# Antibody mutations against a PPOX class F420-dependent oxidoreductase

The target was a TIGR03667 family PPOX class F420-dependent oxidoreductase from unclassified Chloroflexota.

Target sequence: MSEKLEKRLQEEAICWLTTVRQDGLPQPTPVWFLWQEGIFLIYSQPHARKVRNIRANPRVAINLNSDEWSNEVAIFYGRASLDFQPTPAHQVEAYLAKYRQGVADLGITPEEMAGEYSTAIWVVPDFVREE

Starting antibody Fv, numbered sequentially along each chain: VH: DVQLQESGPSLVKPSQTLSLTCSVTGDIHRILHLSWIRKFPGNRLEYMGYVYSSGGAKYNPSLKSRISITRDTSKNQYYLDLNSVTTEDTATYYCANAFGYYWGQGTLVTVSA VL: DIVLTQSPATLSVTPGNSVSLSCRASQSVSQLLHWYQQKSHESPRLLIKFANELDSGIPSRFSGSGSGTDFTLSINSVETEDFGMYFCQQILRYPHTFGGGTKLEIK

Modelled complex:
């Protein structure tokens, strides 16, 4: 995994989390994320489709956006773990620092955001495809 | 499947540098981060540190002035250097992937005069 | 550093009985905790990943539970091959610390 990819993971606002429905349909969704020490932290609403999918099948993929010509491809394959009683998002300093402006732009407080997005999804990657 | 194998000297004198190699074969893309762990006499495990595929490393604060973890991607090898060893560094040394799914067999290193 | 405290340090059991081993974290690690078995002269063997998921090939008499700071490894109807050391490890925060271990021995 390159230093360039590490920097992208620190700076980019969204990634695409792909989860799998029980009928096998893959569902990519854009999510806010914190990359910290080799692991993705994502906060979600407790009853979101992605949470239900992960309960049934914890295998997931995460990709970053690319440019118009797909010259910057990064895809992580791994496993998701759900935490329904996490440290709230507004109490994770690095997460709040990354998204403070985004929360303000939504017109809510950090506490309100943490109350709404009260389920943590930890994605531990097994391998990465970088191009 | 991925295989990890430690190699290096089994005996090192105090004050010298302990140098070990971890060789990776098989599905090498499954090694996102490579870590070194040691087991002391008395069954205590210590996480020593890891290296990113980018070459950056993180070290246990208890070792930070003495430890270096590096890699050579062209050889699929990872290296541990531990400086200024004492008899308290006698342990079995393992390489493992950073999340503990794959472990080498371990190599016993004795630090003795 | 996140400190993992395992208890008891030694657990004596007659084969056929069931046991529970405790691992307590100094701060929340969510479910990012693994359990290992290590027998004499062997590498650690992954038993339970993510607090409660059996690794491939591990007998169903092993199970794990817990989240946050309190975790339990349970062994139903202990067999003679189960004696040895058991370690927990958290993988949430660097360094990925281990507990001090529990020795499971024959009563």
């Amino acid at each position: 995994m390159s230093e360039k990819l590490e920097k992208r993971l620190q700076e980019e606002a969204i990634c695409w989390l792909t989860t799998v429905r029980q009928d096998g349909l893959p569902q990519p969704t854009p999510v806010w994320f914190l990359w910290q020490e080799g692991i993705f932290l994502i906060y979600s609403q407790p009853h979101a489709r992605k949470v239900r999918n992960i309960r049934a099948n914890p295998r997931v993929a995460i990709n970053l956006n690319s440019d118009e010509w797909s010259n910057e491809v990064a895809i992580f394959y791994g496993r998701a773990s759900l935490d329904f009683q996490p440290t709230p998002a507004h109490q994770v300093e690095a997460y709040l620092a990354k998204y403070r402006q985004g929360v303000a732009d939504l017109g809510i407080t950090p506490e309100e955001m943490a109350g709404e997005y009260s389920t943590a999804i930890w994605v531990v990657p097994d391998f990465v495809r970088e191009e | 499947d991925v295989q990890l194998q430690e190699s290096g000297p089994s005996l090192v004198k105090p004050s010298q540098t302990l140098s070990l190699t971890c060789s990776v074969t098989g599905d090498i893309h499954r090694i996102l981060h490579l870590s070194w762990i040691r087991k002391f006499p008395g069954n205590r495990l210590e996480y020593m540190g890891y290296v990113y595929s980018s070459g950056g490393a993180k070290y246990n604060p208890s070792l930070k002035s003495r430890i270096s973890i590096t890699r050579d991607t062209s050889k699929n090898q990872y290296y541990l250097d531990l400086n200024s060893v004492t008899t308290e560094d006698t342990a079995t040394y393992y390489c493992a992937n950073a999340f503990g799914y794959y472990w080498g067999q371990g190599t016993l290193v004795t630090v003795s005069a | 550093d996140i400190v993992l405290t395992q208890s008891p340090a030694t657990l004596s059991v007659t084969p056929g009985n069931s046991v529970s081993l405790s691992c307590r974290a100094s701060q929340s690690v969510s479910q990012l905790l693994h359990w290992y078995q290590q027998k004499s002269h062997e590498s650690p063997r992954l038993l339970i990943k993510f607090a409660n998921e059996l690794d491939s090939g591990i007998p169903s008499r092993f199970s794990g539970s817990g989240s946050g700071t309190d975790f339990t490894l349970s062994i139903n109807s202990v067999e003679t091959e189960d004696f040895g050391m058991y370690f927990c490890q958290q993988i949430l925060r660097y360094p990925h610390t281990f507990g001090g271990g529990t020795k499971l021995e024959i009563k």

All structures and outcomes here were predicted by computer, and no binding was measured.

## Contacts along the target's strands

The first candidate combined heavy-chain Leu32Trp + light-chain Phe50Trp. The leucine, in CDR-H1, lay against target Pro125 and Val128, and the phenylalanine, in CDR-L2, against target Arg79 and Val124. Predicted binding was reduced. Both tryptophans kept those partners, heavy-chain Trp32 also reached target Met1, Trp35 and Gly38, and heavy-chain Tyr52 gained a hydrogen bond to the Gly38 backbone. The contacts did not explain the loss, and neither mutation could be singled out.

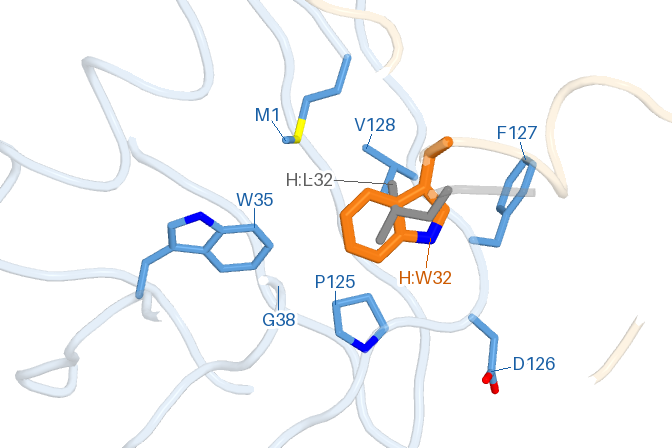
Heavy-chain Leu32Trp near target Met1, Trp35, Pro125 and Val128, with the old side chain gray, the new one orange and target residues blue. In every panel, a dashed line is a polar contact in that particular model; the description keeps to bonds found in a majority of the models.

Light-chain Leu92Tyr changed a CDR-L3 residue that rested on target Trp122. The modelled interface deteriorated sharply, and the antibody could no longer be placed reliably. The longer, stiffer tyrosine may not have fitted where leucine did, so the starting design remained the parent sequence.

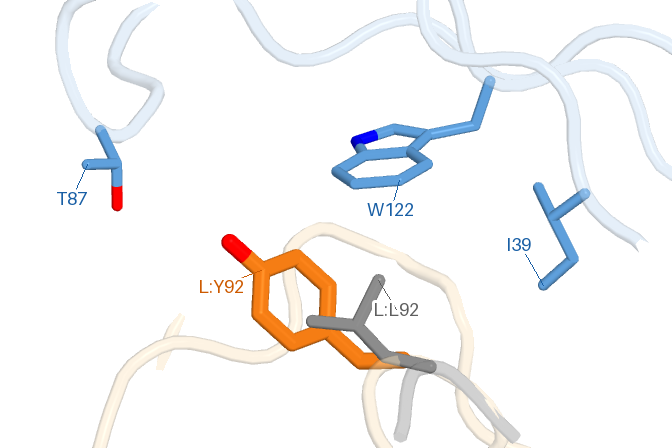
Light-chain Leu92Tyr beside target Ile39, Thr87 and Trp122.

Heavy-chain Tyr50Phe removed the hydroxyl from a CDR-H2 residue that only grazed target Glu37. Predicted binding was essentially unchanged. Phe50 made no consistent target contact, while heavy-chain Tyr52 came to rest against Glu37. The hydroxyl apparently contributed little, and the mutation was not kept.

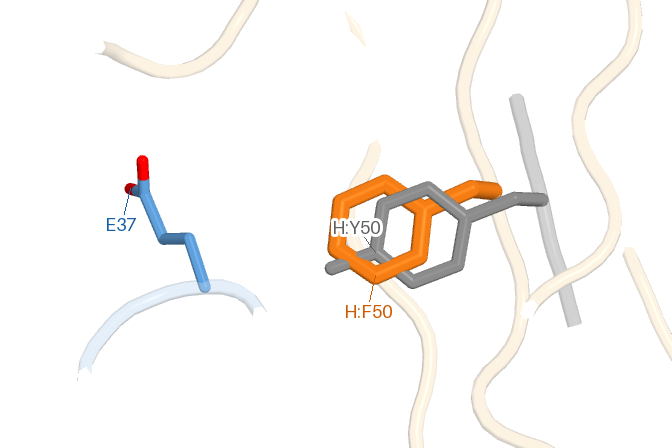
Heavy-chain Tyr50Phe and target Glu37.

Light-chain Phe50Asp put a small acid in place of the ring that covered target Arg79 and Val124. Predicted binding was greatly reduced. Asp50 formed a salt bridge with Arg79, but the packing against both residues was gone. The charge pair probably could not repay the loss of a ring that both shielded the valine and lay along the arginine.

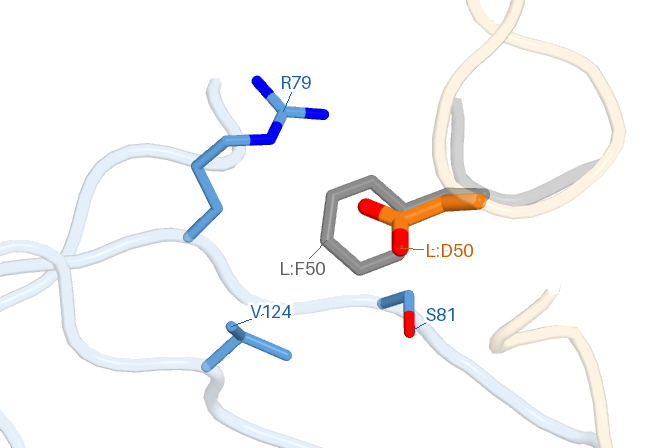
Light-chain Phe50Asp with target Arg79, Ser81 and Val124.

## CDR-H2 and the target's N-terminal end

The next candidate carried heavy-chain Tyr50Ser + Ser53Val + light-chain Ser30Arg. Heavy-chain Tyr50 brushed target Glu37, heavy-chain Ser53 touched target Met1 and hydrogen-bonded to its backbone, and light-chain Ser30 sat against target Asp83. The modelled interface deteriorated severely, leaving no trustworthy pose. Removing a ring, losing a hydroxyl and adding a long charged side chain were all possible causes.

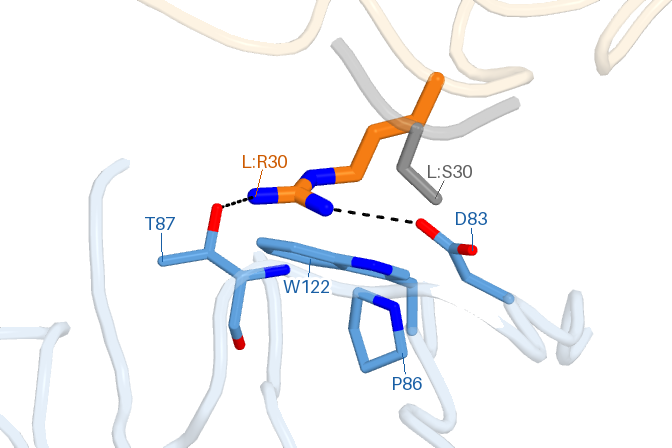
Light-chain Ser30Arg near target Asp83, Pro86, Thr87 and Trp122.

Heavy-chain His29Arg + Ser54Glu altered a CDR-H1 contact with target Phe127 and a CDR-H2 contact with target Glu3. The modelled interface improved, and this became the parent sequence. Arg29 stayed on Phe127 and added a backbone-to-backbone hydrogen bond with target Val128, while Glu54 hydrogen-bonded to Glu3 through the backbone.

Elsewhere, heavy-chain His33 gained a hydrogen bond to target Glu6, heavy-chain Leu32 reached target Met1 and Phe76, and heavy-chain Ser53 lost its bond to Met1. Since the new bonds at the mutated sites involved backbone atoms, the pair may have helped by reseating the loops.

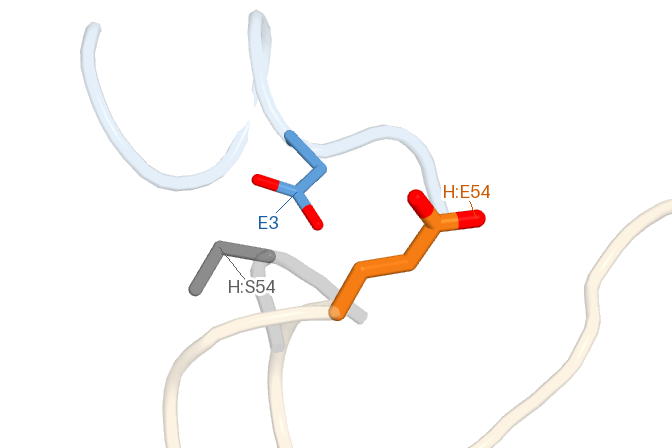
Heavy-chain Ser54Glu beside target Glu3, with the old antibody laid onto the new pose.

## The light chain at the target's Glu37 loop and Trp122

Light-chain His96Arg lengthened a CDR-L3 side chain that scarcely reached target Glu37. Predicted binding was improved, and the mutation joined the parent sequence. Arg96 hydrogen-bonded to the Glu37 backbone, light-chain Leu32 picked up target Val124, and light-chain Ser30 lost a hydrogen bond to target Asp83. Arginine's reach and hydrogen-bond donors probably let it engage a loop that histidine had nearly missed.

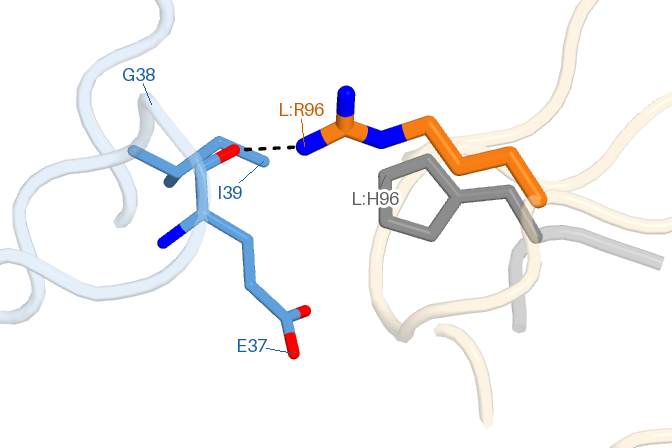
Light-chain His96Arg with target Glu37, Gly38 and Ile39.

Heavy-chain Glu54Ser + light-chain Leu32Ile paired a reversion with a change of shape in CDR-L1. Glu54 had its contact and backbone hydrogen bond with target Glu3, and Leu32 lay on target Trp122 and Val124. Predicted binding fell steeply.

Both replacements still touched the same residues, but the bond to Glu3 disappeared. So did the bonds from heavy-chain His33 and Arg71 to target Glu6 and Met1, along with light-chain Ile91's contact with Val124. New bonds from heavy-chain Tyr50 and Ser53 to target Glu37 and Met1 evidently did not compensate. The changes suggested a shifted fit, which either mutation could have caused.

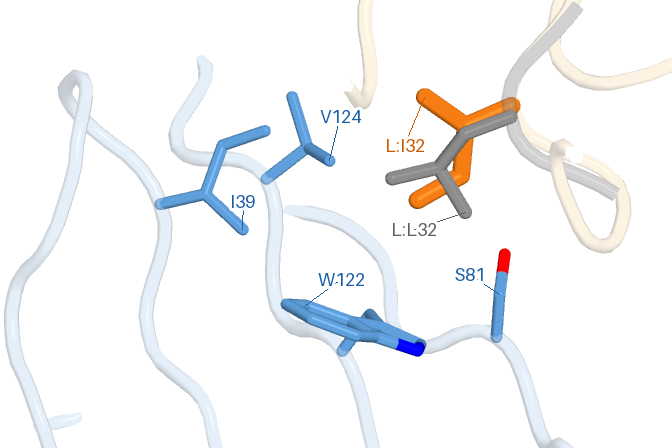
Light-chain Leu32Ile among target Ile39, Ser81, Trp122 and Val124.

Light-chain Leu32Lys + Phe50His + Ile91Lys replaced residues that all contacted target Val124, with Leu32 also on target Trp122 and Phe50 on target Arg79. The modelled interface deteriorated drastically, and no dependable pose emerged. Placing lysines on a nonpolar patch near an arginine was a likely problem, as charges are costly to bury, though the three effects could not be separated.

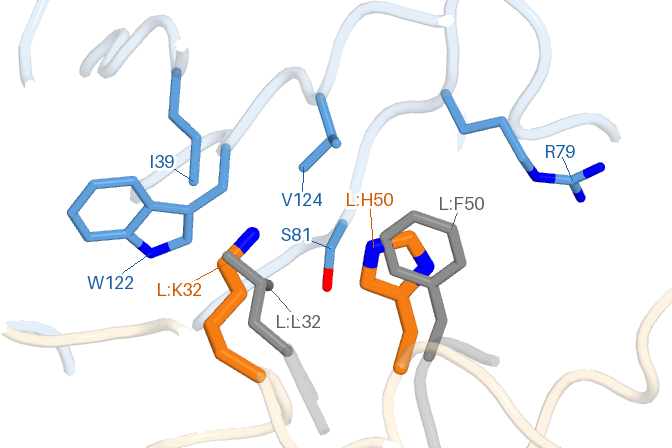
Light-chain Leu32Lys + Phe50His laid onto the parent's pose, with target Arg79, Trp122 and Val124.

Light-chain Ser30Arg was then tried alone, at the CDR-L1 serine that touched target Asp83. Predicted binding was much reduced. Arg30 kept that contact and made a salt bridge with Asp83, but light-chain Leu32 came away from target Trp122 and Val124. Accommodating the long side chain probably pulled the loop off more valuable hydrophobic contacts.

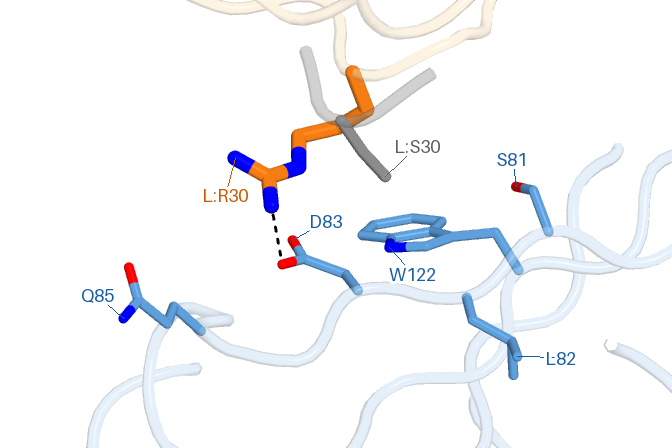
Light-chain Ser30Arg with target Ser81, Leu82, Asp83 and Trp122.

Another candidate joined heavy-chain Tyr52Ser + light-chain Ser30Asp + Leu92Pro. The original residues contacted target Glu6, Asp83 and Trp122, respectively. The modelled interface deteriorated badly, with no reliable placement of the antibody. The lost aromatic ring, an acid facing Asp83 and a proline constraining CDR-L3 could each have contributed.

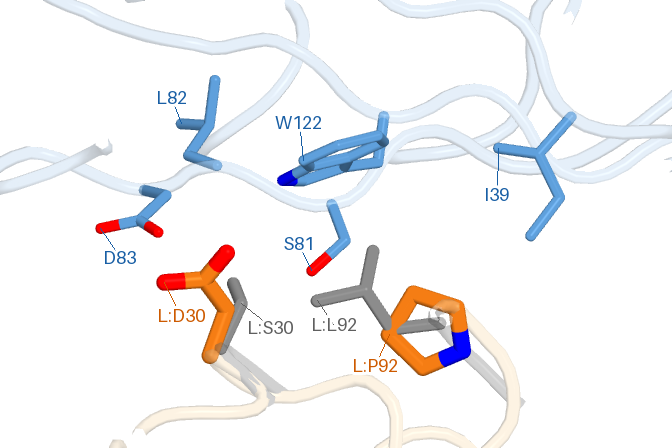
Light-chain Ser30Asp + Leu92Pro laid onto the parent's pose, near target Leu82, Asp83 and Trp122.

Light-chain Tyr94Asn + Arg96Asn shortened two CDR-L3 residues at target Glu37. Tyr94 lay against it and made a hydrogen bond through its own backbone, while Arg96 bonded to the Glu37 backbone. Predicted binding dropped substantially, so the parent sequence stood.

Asn94 hardly touched Glu37, and Asn96 had no lasting target contact. Heavy-chain Phe99 also lost target Pro125, and light-chain Leu32 lost target Val124. Heavy-chain Tyr50 gained a bond to Glu37 and light-chain Glu53 packed against target Arg79, apparently too little to make up for this. The asparagines were probably too short to hold the loop.

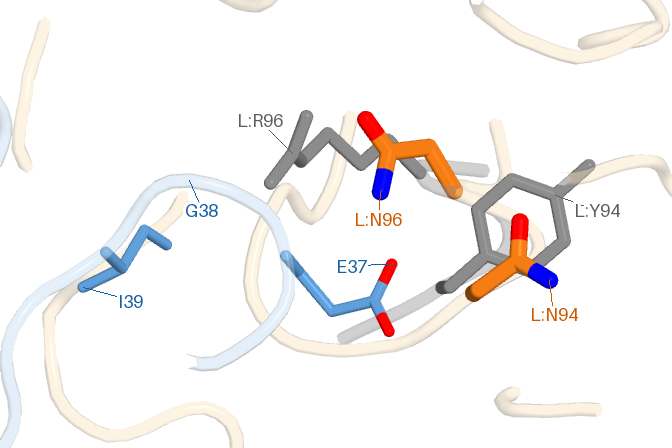
Light-chain Tyr94Asn + Arg96Asn facing target Glu37, Gly38 and Ile39.

## CDR-H1, CDR-H2 and CDR-L1

Heavy-chain Leu32Ile + Ser53Thr + light-chain Gln31Asp touched three loops. Heavy-chain Leu32 contacted target Met1, Phe76, Pro125, Phe127 and Val128, heavy-chain Ser53 met target Glu3, and light-chain Gln31 skimmed target Ser81 and Leu82. The modelled interface improved, and all three mutations entered the parent sequence.

Heavy-chain Ile32 kept Pro125, Phe127 and Val128, and Thr53 touched target Glu6 as well as Glu3. Light-chain Asp31 formed a salt bridge with target Arg79 and a hydrogen bond to Ser81, though light-chain Leu32 lost target Val124. Unlike Phe50Asp, this acid reached Arg79 without sacrificing the ring. That was a plausible source of the gain, but it was not tested alone.

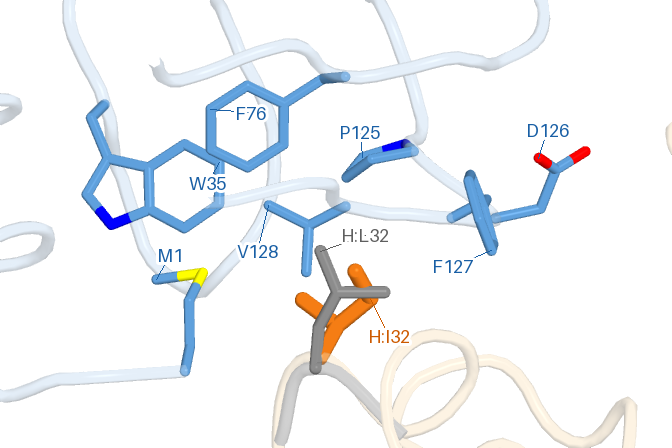
Heavy-chain Leu32Ile with target Met1, Phe76, Pro125, Phe127 and Val128.

Light-chain Ser30Ile replaced a serine that by now hydrogen-bonded to the backbone of target Leu82. Predicted binding was improved, and the mutation was kept. Ile30 gave up that bond and settled against target Asp83 and Trp122. A compact hydrophobic side chain probably extended the packing on Trp122, whereas arginine here had coincided with its loss.

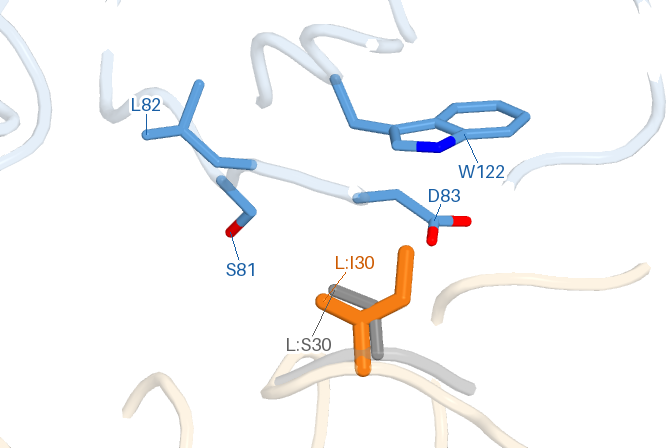
Light-chain Ser30Ile with target Ser81, Leu82, Asp83 and Trp122.

## The interface as a whole

That candidate was the best overall, with a confidently modelled interface and predicted binding greatly improved over the start. It carried heavy-chain His29Arg + Leu32Ile + Ser53Thr + Ser54Glu and light-chain Ser30Ile + Gln31Asp + His96Arg.

Final sequence: VH: DVQLQESGPSLVKPSQTLSLTCSVTGDIRRIIHLSWIRKFPGNRLEYMGYVYTEGGAKYNPSLKSRISITRDTSKNQYYLDLNSVTTEDTATYYCANAFGYYWGQGTLVTVSA VL: DIVLTQSPATLSVTPGNSVSLSCRASQSVIDLLHWYQQKSHESPRLLIKFANELDSGIPSRFSGSGSGTDFTLSINSVETEDFGMYFCQQILRYPRTFGGGTKLEIK

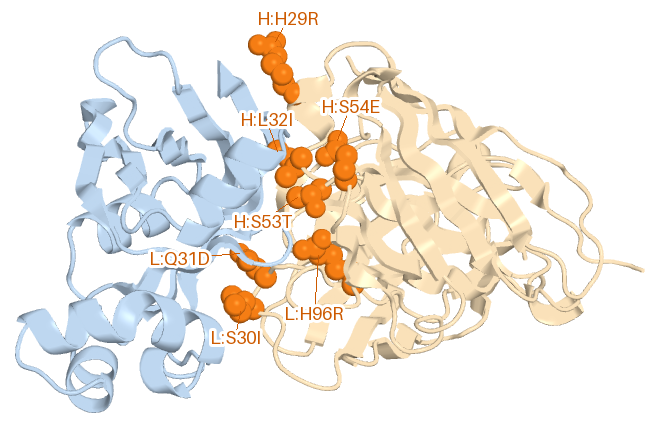
The whole final complex, with the target pale blue, the antibody pale orange and side chains that differ from the start as orange spheres.

The predictions favored hydrophobic cover for target Trp122 and Val124, supplied by light-chain Ile30, Leu32, Phe50, Ile91 and Leu92 and heavy-chain Phe99. Heavy-chain Arg29 and Ile32 continued the packing over target Pro125, Phe127 and Val128, although their individual value was not established.

Around that core, the favored design had acids at light-chain 31 and 53 for target Arg79. It held the target's Glu37 loop with light-chain Tyr94 and a long hydrogen-bond donor at light-chain 96. Heavy-chain His33, Tyr52 and Thr53 met target Glu6. Heavy-chain Glu54 was less certain, since it ended up close to the like charge of target Glu3.

The predictions disfavored tyrosine at light-chain 92 and, in combinations, paired tryptophans at heavy-chain 32 and light-chain 50, lysines over Val124 and short side chains at the Glu37 loop. They also argued against salt bridges bought at the cost of hydrophobic packing, as with light-chain Asp50 and Arg30.